Client: Which surface of the target, a bacterial PglD N-terminal domain-containing protein, does this nanobody cover?

Target: MNKINIVICGISDAAEIFYLATIESGLIVAGVVDDSMAGKKWLNFPVNEVASLKDNTKYDFIIIGDIDNCYELAKQLSDLSISDDMYQVCTGLTD

Starting nanobody: DVQLVESGGGLVQPGGSLRLSCAASESIAGWHLLAWYRQGPGEQRELVAVIFKYGRTQYADSVKGRFTISRDNAKNMVYLLMSNLRPEDTAVYYCNRILYGPWGQGTQVTVSS

The predicted pose of the binder on its target:
């Protein structure tokens, strides 16, 4: 199987929970993007700007890891013309 | 509390076919990352197939071309159509919403002559 590659978009306390759940689900974290952490590392991943997702298509799905800013991040992804088939809008996090 | 209940497993001969069903207790129409996993005797659970909200799919190489995942949003159902079954497909099969859902009891598929 080609592994399913996940990018985590938005770093917060909740993002670490999503990271662990991703690993336990048998998925691969292929990258992390967050504008405030760009250029730093998070959980040993280099963190890139959110806009880098426009040019990097080596992922299958985006998990929005910053619950409190989820609508803003979803809007950023939409403004980059990233299909809404590539991420879950946060209002349905429990469903 | 969301429930995903698997059914449709059974004993089948090599080369045979089965369709597994997964019934959700609430609407799945807005859900991404619906998946089938399997766990063979003494093995770790492995991802078999994934279907995204709008119908995009991905498969394990070992089942590609033989298995088809599908969803029926009106009936809140996820399916796994398995054809040309082999003894190595013997496992308990689980339906799961990746990241969000608990594991169900699964449904046993046994491929044996």
């Amino acid at each position: 199987m080609n592994k399913i590659n996940i990018v985590i978009c938005g770093i917060s306390d909740a993002a670490e929970i999503f990271y662990l759940a991703t690993i336990e689900s048998g998925l691969i974290v292929a990258g992390v993007v967050d504008d405030s952490m760009a250029g730093k590392k998070w959980l040993n991943f280099p963190v890139n700007e959110v806009a880098s997702l426009k040019d990097n298509t080596k992922y299958d799905f985006i998990i929005i890891g910053d619950i409190d800013n989820c609508y803003e991040l979803a809007k950023q992804l939409s403004d980059l013309s990233i299909s809404d088939d590539m991420y879950q809008v946060c209002t349905g996090l429990t469903d | 509390d969301v429930q995903l209940v698997e059914s449709g497993g059974g004993l089948v001969q090599p080369g045979g076919s089965l369709r597994l069903s997964c019934a959700a207790s609430e609407s799945i129409a807005g859900w991404h990352l619906l998946a089938w996993y399997r766990q063979g005797p003494g093995e770790q659970r492995e991802l078999v197939a994934v279907i995204f909200k709008y119908g995009r799919t991905q498969y394990a190489d070992s089942v590609k071309g033989r298995f088809t995942i599908s969803r029926d949003n009106a009936k809140n159902m996820v399916y796994l159509l398995m054809s040309n079954l082999r003894p190595e497909d013997t496992a308990v099969y689980y339906c799961n919403r990746i990241l969000y859902g608990p594991w169900g009891q699964g449904t046993q598929v046994t491929v044996s002559s």

Consultant: It covers a hydrophobic patch where a helix meets a strand, around Ala21, Phe61 and Ile63, and reaches the neighboring loops, including acidic Asp84 and Asp85. Numbering is sequential along each chain, not an antibody scheme. All structures and outcomes here are computed, and none has been measured in an experiment.

Client: What happens with L33P in CDR1 and Y100R in CDR3?

Consultant: The pair brings a predicted loss. Proline keeps leucine's contact with the target's Phe61, but where tyrosine rests against the target's Phe18 and Leu93, arginine only grazes Leu93. Elsewhere, the binder gains bonds to Asp84 but loses hydrogen bonds to the target's backbone at Ser25 and Asp85. Either substitution could be responsible.

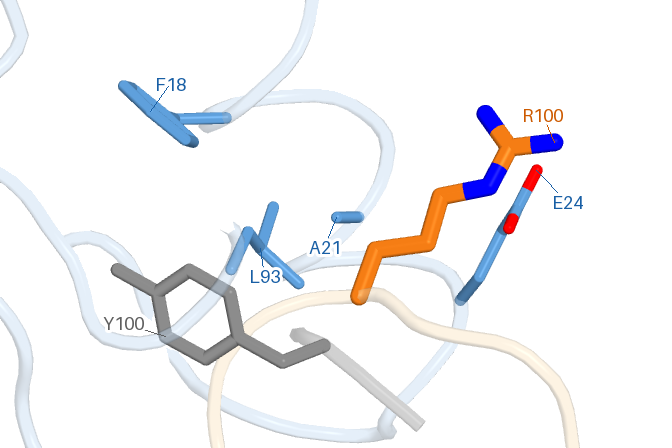
Y100R is shown with the old side chain in gray, the new one in orange, and target residues Phe18, Ala21, Glu24 and Leu93 in blue. Here and below, any dashes link polar atoms that lie close in one sampled model; the text follows the consensus of the predictions, so the two can differ.

Client: And R97K with L99G, both in CDR3?

Consultant: That is a large predicted loss, with no reliable binding pose. The binder's Arg97 only brushes the target, whereas its Leu99 nestles against the target's Ala21, Thr22 and Ile63. Glycine removes that hydrophobic side chain and loosens the loop, a plausible cause, though not an isolated one.

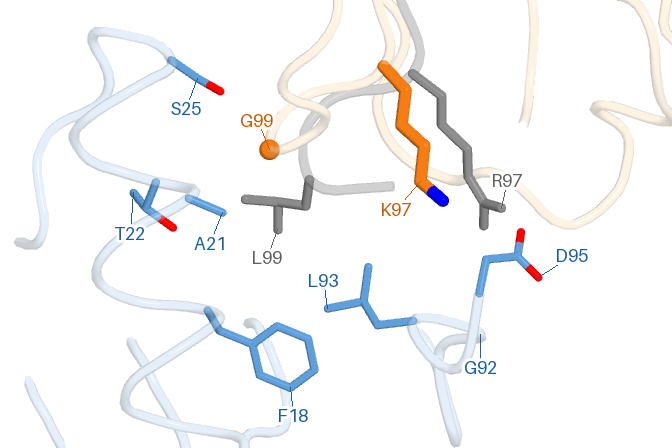
L99G and R97K are shown with target residues including Ala21, Thr22, Gly92 and Asp95.

Client: How does W31I in CDR1 fare?

Consultant: The predicted loss is large, and the complex cannot be modelled with confidence. Tryptophan makes only glancing contact with the target's Gln88 and Asp95, so the contacts don't explain this. Its broad ring may support the loop's shape.

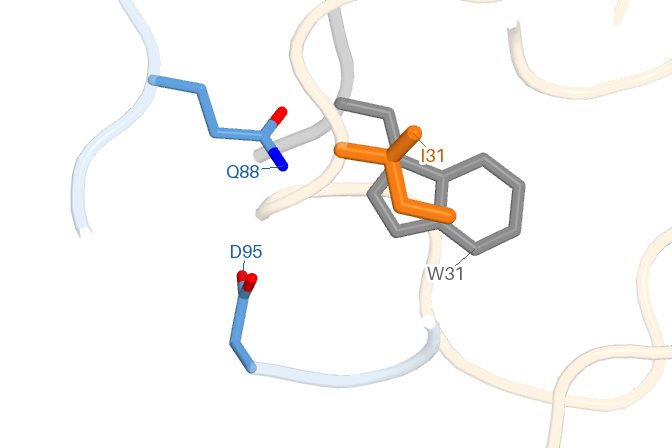
W31I is shown beside target residues Gln88 and Asp95.

Client: What about Y54F in CDR2 together with Y100R?

Consultant: This candidate suffers a large predicted loss and finds no dependable pose. The binder's Tyr54 lies against the target's Asp84 and Asp85, and phenylalanine lacks the hydroxyl that could suit those acids. The aromatic ring at binder position 100 goes too, so the blame cannot be assigned.

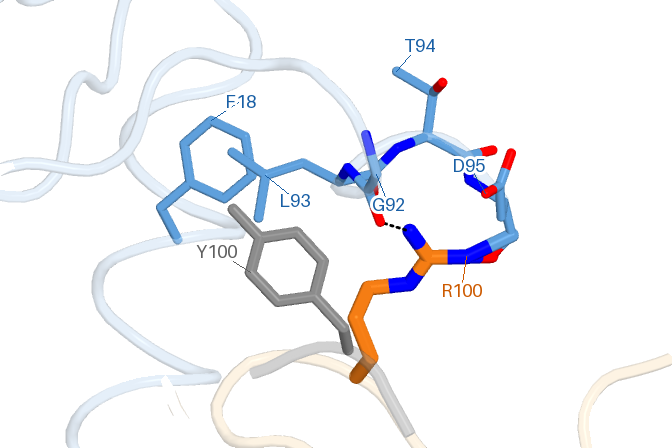
Y100R is shown with target residues including Phe18, Gly92 and Leu93.

Client: Suppose Y54S is paired with I98V in CDR3?

Consultant: A predicted loss follows. Valine keeps isoleucine's contact with the target's Leu27, but the small serine reaches only Asp85, leaving Asp84. The binder's Arg56 also loses its salt bridge and hydrogen bond to Asp85. New contacts with the target's Asp60, Ser25 and Gln88 apparently don't compensate.

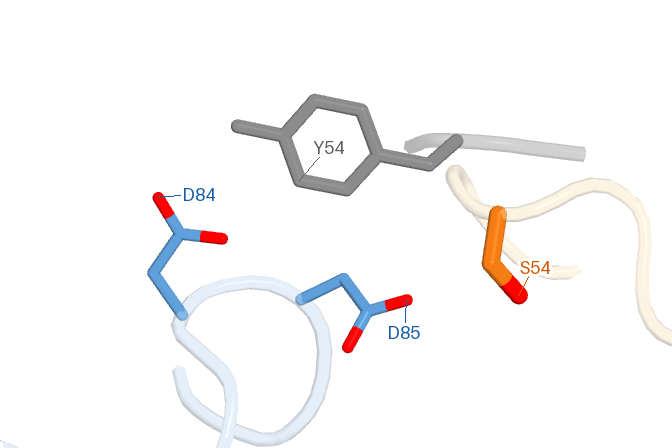
Y54S is shown beside target residues Asp84 and Asp85.

Client: What does W31L do?

Consultant: It gives a predicted loss, though milder than with isoleucine. Leucine still skims the target's Gln88 but no longer Asp95. Both aliphatic replacements fall short, suggesting that tryptophan's size or flatness matters.

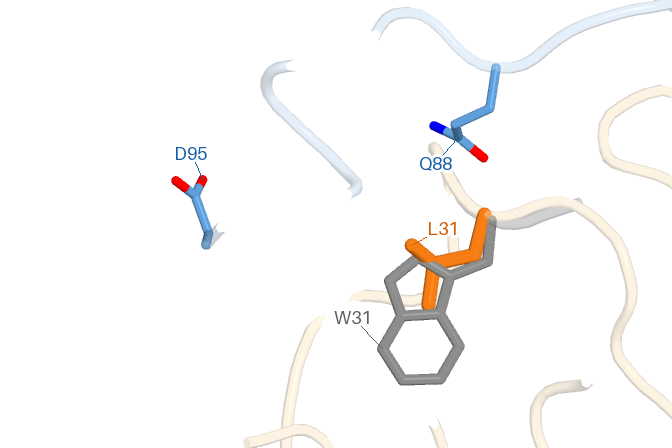
W31L is shown beside target residues Gln88 and Asp95.

Client: And L99D alone?

Consultant: The result is a large predicted loss, without a credible pose. Aspartate would put a charge where leucine meets the target's Ala21, Thr22 and Ile63. Stripping water from a carboxylate is costly, so this patch probably needs a nonpolar partner.

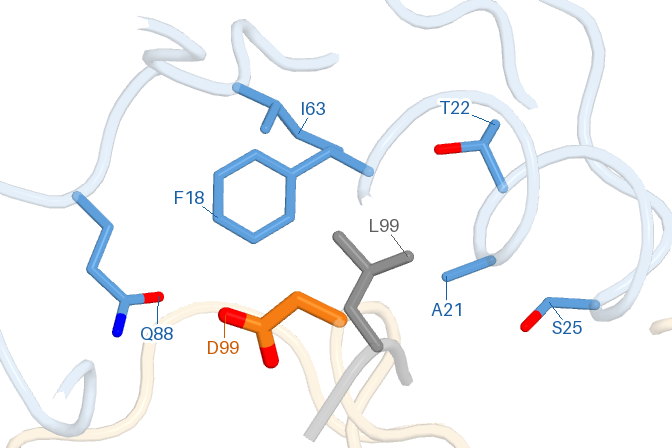
L99D is shown with target residues including Ala21, Thr22 and Ile63.

Client: How about H32N in CDR1 with L99G?

Consultant: Together they produce a large predicted loss, and the binder's placement becomes uncertain. The binder's His32 sits against the target's Phe61, Asp85 and Gln88. Every candidate lacking Leu99 has lost its pose, so this says little about asparagine itself.

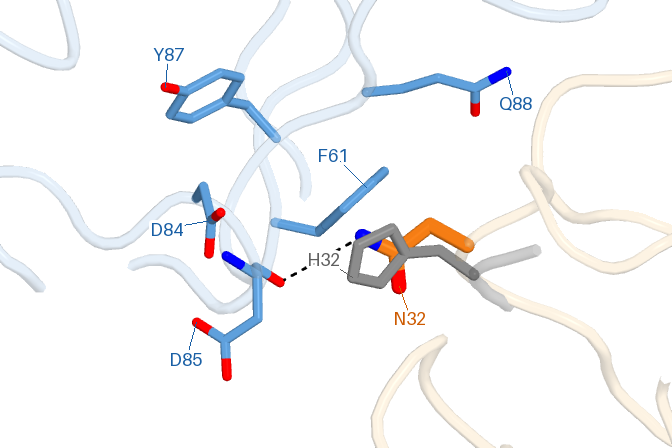
H32N is shown with target residues including Phe61, Asp85 and Gln88.

Client: What comes of Q58N in CDR2?

Consultant: It earns a predicted gain and becomes the current lead. Glutamine hydrogen-bonds to the target's Asp60; the shorter asparagine gives that up and settles against Ile4. Meanwhile, the binder's Tyr54 gains a hydrogen bond to Asp84. The shorter amide may let CDR2 sit more comfortably.

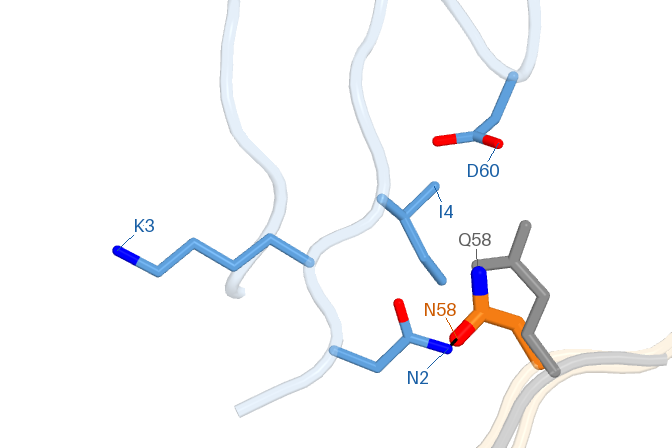
Q58N is shown with target residues Asn2, Lys3, Ile4 and Asp60.

Client: On that background, what does R97M do?

Consultant: There is a predicted loss against the current lead. Arginine's light touch on the target's Gln88 disappears, and methionine finds no lasting partner. The binder's His32 gains a hydrogen bond to Tyr87's backbone, but its Tyr54 loses the bond to Asp84 and its Ile98 leaves Leu27. The harm may therefore be indirect.

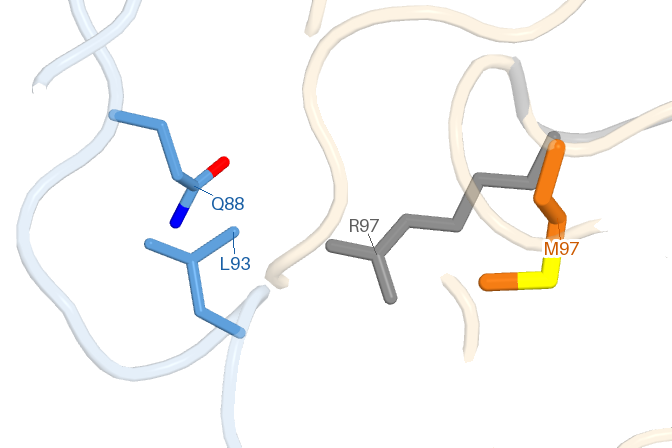
R97M is shown beside target residues Gln88 and Leu93.

Client: And H32N combined with G55D in CDR2?

Consultant: This pair delivers a predicted gain, and both substitutions join the current lead. Asparagine keeps histidine's contacts with the target's Phe61 and Asp85, while hydrogen-bonding to the backbone of Asp84 and Tyr87 and, through its own backbone, to Gln88. An amide suits exposed backbone because it both donates and accepts hydrogen bonds. The binder's Lys53 also forms a salt bridge with Asp84. Its Asp55, like the glycine before, has no steady partner on the target, but an indirect contribution remains possible.

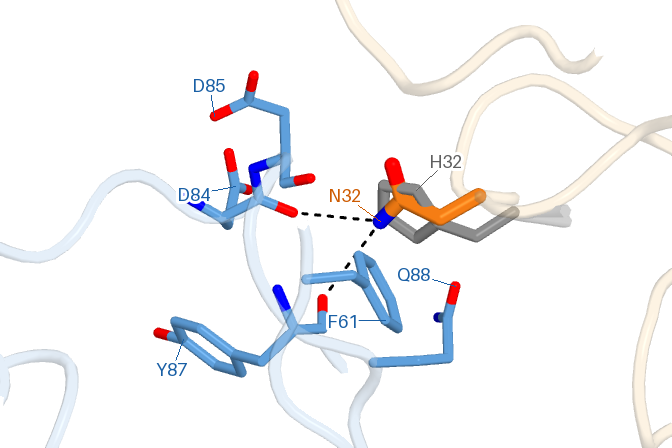
H32N is shown with target residues including Phe61, Asp84, Tyr87 and Gln88.

Client: What is the effect of I98T?

Consultant: It causes a large predicted loss. Isoleucine leans on the target's Leu27, whereas threonine loses that contact and just brushes Ser25. Both branch near the backbone, so threonine's smaller size and polar hydroxyl are the likely problem.

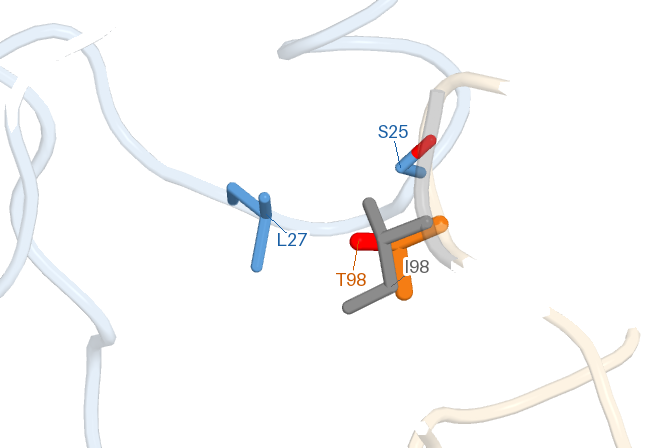
I98T is shown beside target residues Ser25 and Leu27.

Client: How do Y54R and Y59W, both in CDR2, compare?

Consultant: The prediction is essentially unchanged, and neither is kept. Arginine trades tyrosine's packing and hydrogen bond at the acidic loop for a salt bridge to the target's Asp84 and a hydrogen bond to Ser83, apparently an even exchange. Tryptophan, like tyrosine, hardly reaches the target's Asn2.

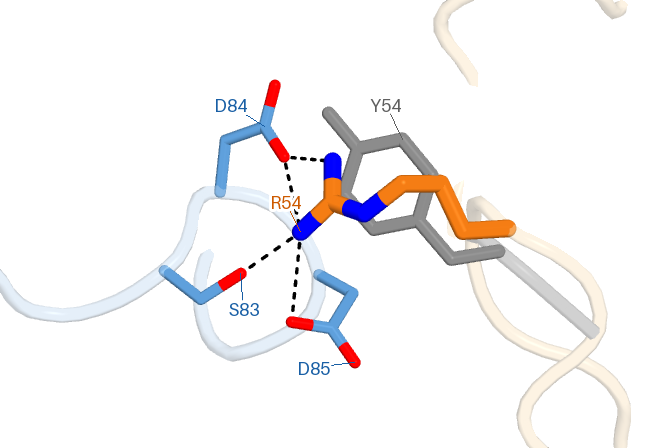
Y54R is shown with target residues Ser83, Asp84 and Asp85.

Client: What about R97S with I98Y?

Consultant: A large loss is predicted. The binder's Arg97 hydrogen-bonds to the target's Gln88 in the current lead, while serine merely grazes Leu93. Tyrosine meets Ile63 instead of Leu27. The binder's Asn32 loses its hold on Asp84 and Asp85, and its framework Tyr37 loses the hydrogen bond to Ser25. The bulky ring may push the binder out of position, though serine could contribute.

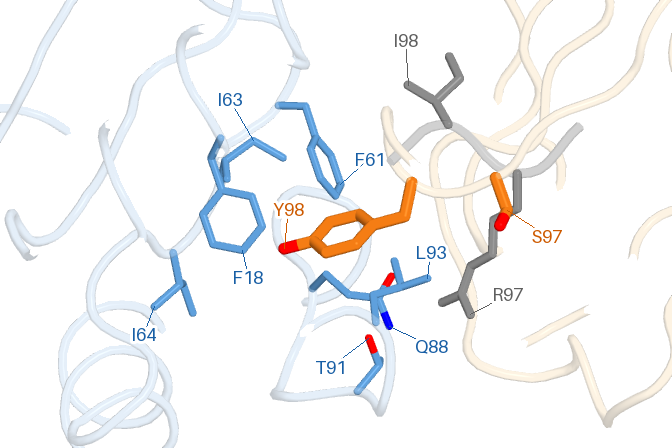
I98Y and R97S are shown with target residues including Phe61, Ile63, Gln88 and Leu93.

Client: And R97I with Y100R?

Consultant: Here the outcome is a predicted gain, and both enter the current lead. Isoleucine gives up arginine's hydrogen bond to the target's Gln88 and makes no persistent contact. The binder's Tyr100, by now only skimming Gln88, becomes an arginine resting on Gly92, and its Trp31 closes onto Gln88. Moving the positive charge along CDR3 may suit this acidic target. Y100R also appears in losing candidates, so its value seems to depend on context, and neither substitution can take sole credit.

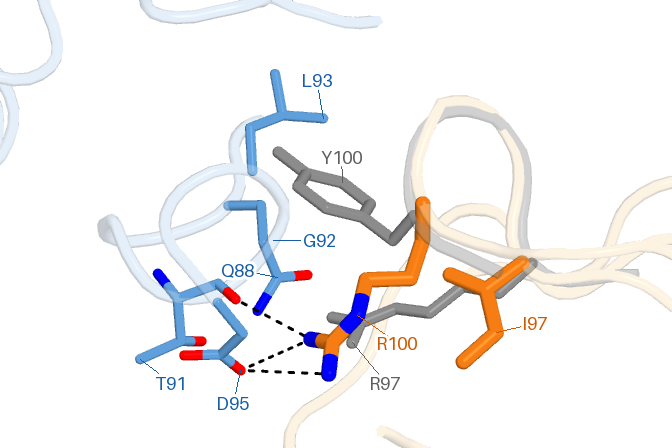
Y100R and R97I are shown with target residues including Gln88, Gly92 and Asp95.

Client: What does G30N in CDR1 change?

Consultant: It is predicted to be about neutral and is not carried forward. Either residue hydrogen-bonds to the target's Gln88 through its backbone, which needs no side chain.

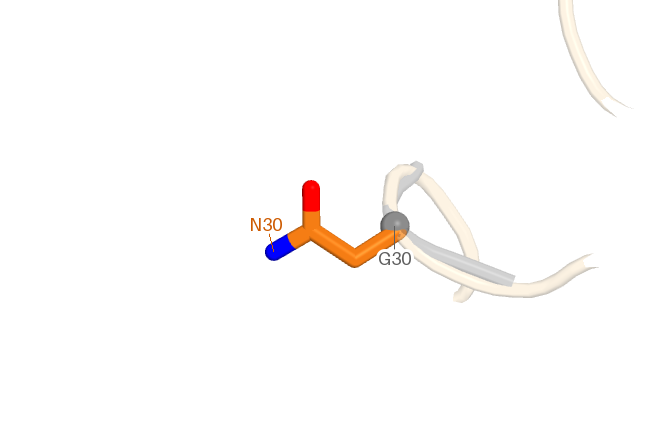
G30N is shown with no target residue close enough to be drawn.

Client: And Y59T?

Consultant: No clear gain or loss is predicted, so the current lead stays. Threonine has the same marginal contact with the target's Asn2 as tyrosine, and the binder's framework Asp61 picks up a contact with Met1. Position 59 seems tolerant because it lies at the rim.

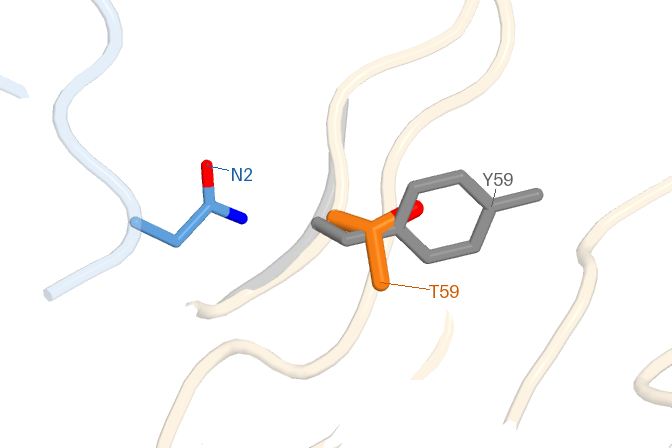
Y59T is shown beside target residue Asn2.

Client: Which design is best overall?

Consultant: The one carrying H32N, G55D, Q58N, R97I and Y100R. It shows a large predicted gain over the start, with a confidently modelled interface.

Final nanobody: DVQLVESGGGLVQPGGSLRLSCAASESIAGWNLLAWYRQGPGEQRELVAVIFKYDRTNYADSVKGRFTISRDNAKNMVYLLMSNLRPEDTAVYYCNIILRGPWGQGTQVTVSS

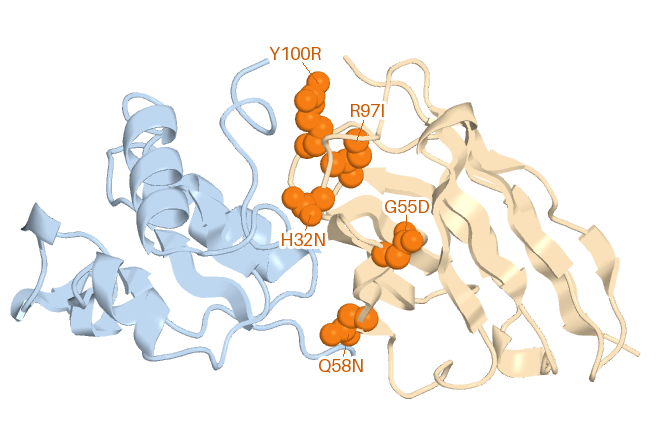
The whole final complex is shown with the target in pale blue, the binder in pale orange, and side chains that differ from the start as orange spheres.

Client: So what does this target want from a binder?

Consultant: The predictions favor aliphatic side chains in CDR3, with Leu99 on the target's Ala21 and Ile63, and Ile98 on Leu27. The binder's Leu33 and Phe52 cover Phe61, its Val50 and short Asn58 meet Ile4, and its Tyr37 bonds to Ser25's backbone.

At the target's Asp84 and Asp85, they favor positive charges and hydrogen-bond donors: Lys53, Arg56, and tyrosine or perhaps arginine at binder position 54. The binder's Asn32 engages that loop's backbone, and its large Trp31 lies on Gln88 and Gly92. Asp55 is supported only alongside Asn32, and Ile97 and Arg100 only as a pair, while binder positions 30 and 59 look forgiving.

They argue against a charge or glycine at binder position 99, a polar or bulky residue at 98, and an aliphatic replacement for Trp31, however slight its contacts first appear.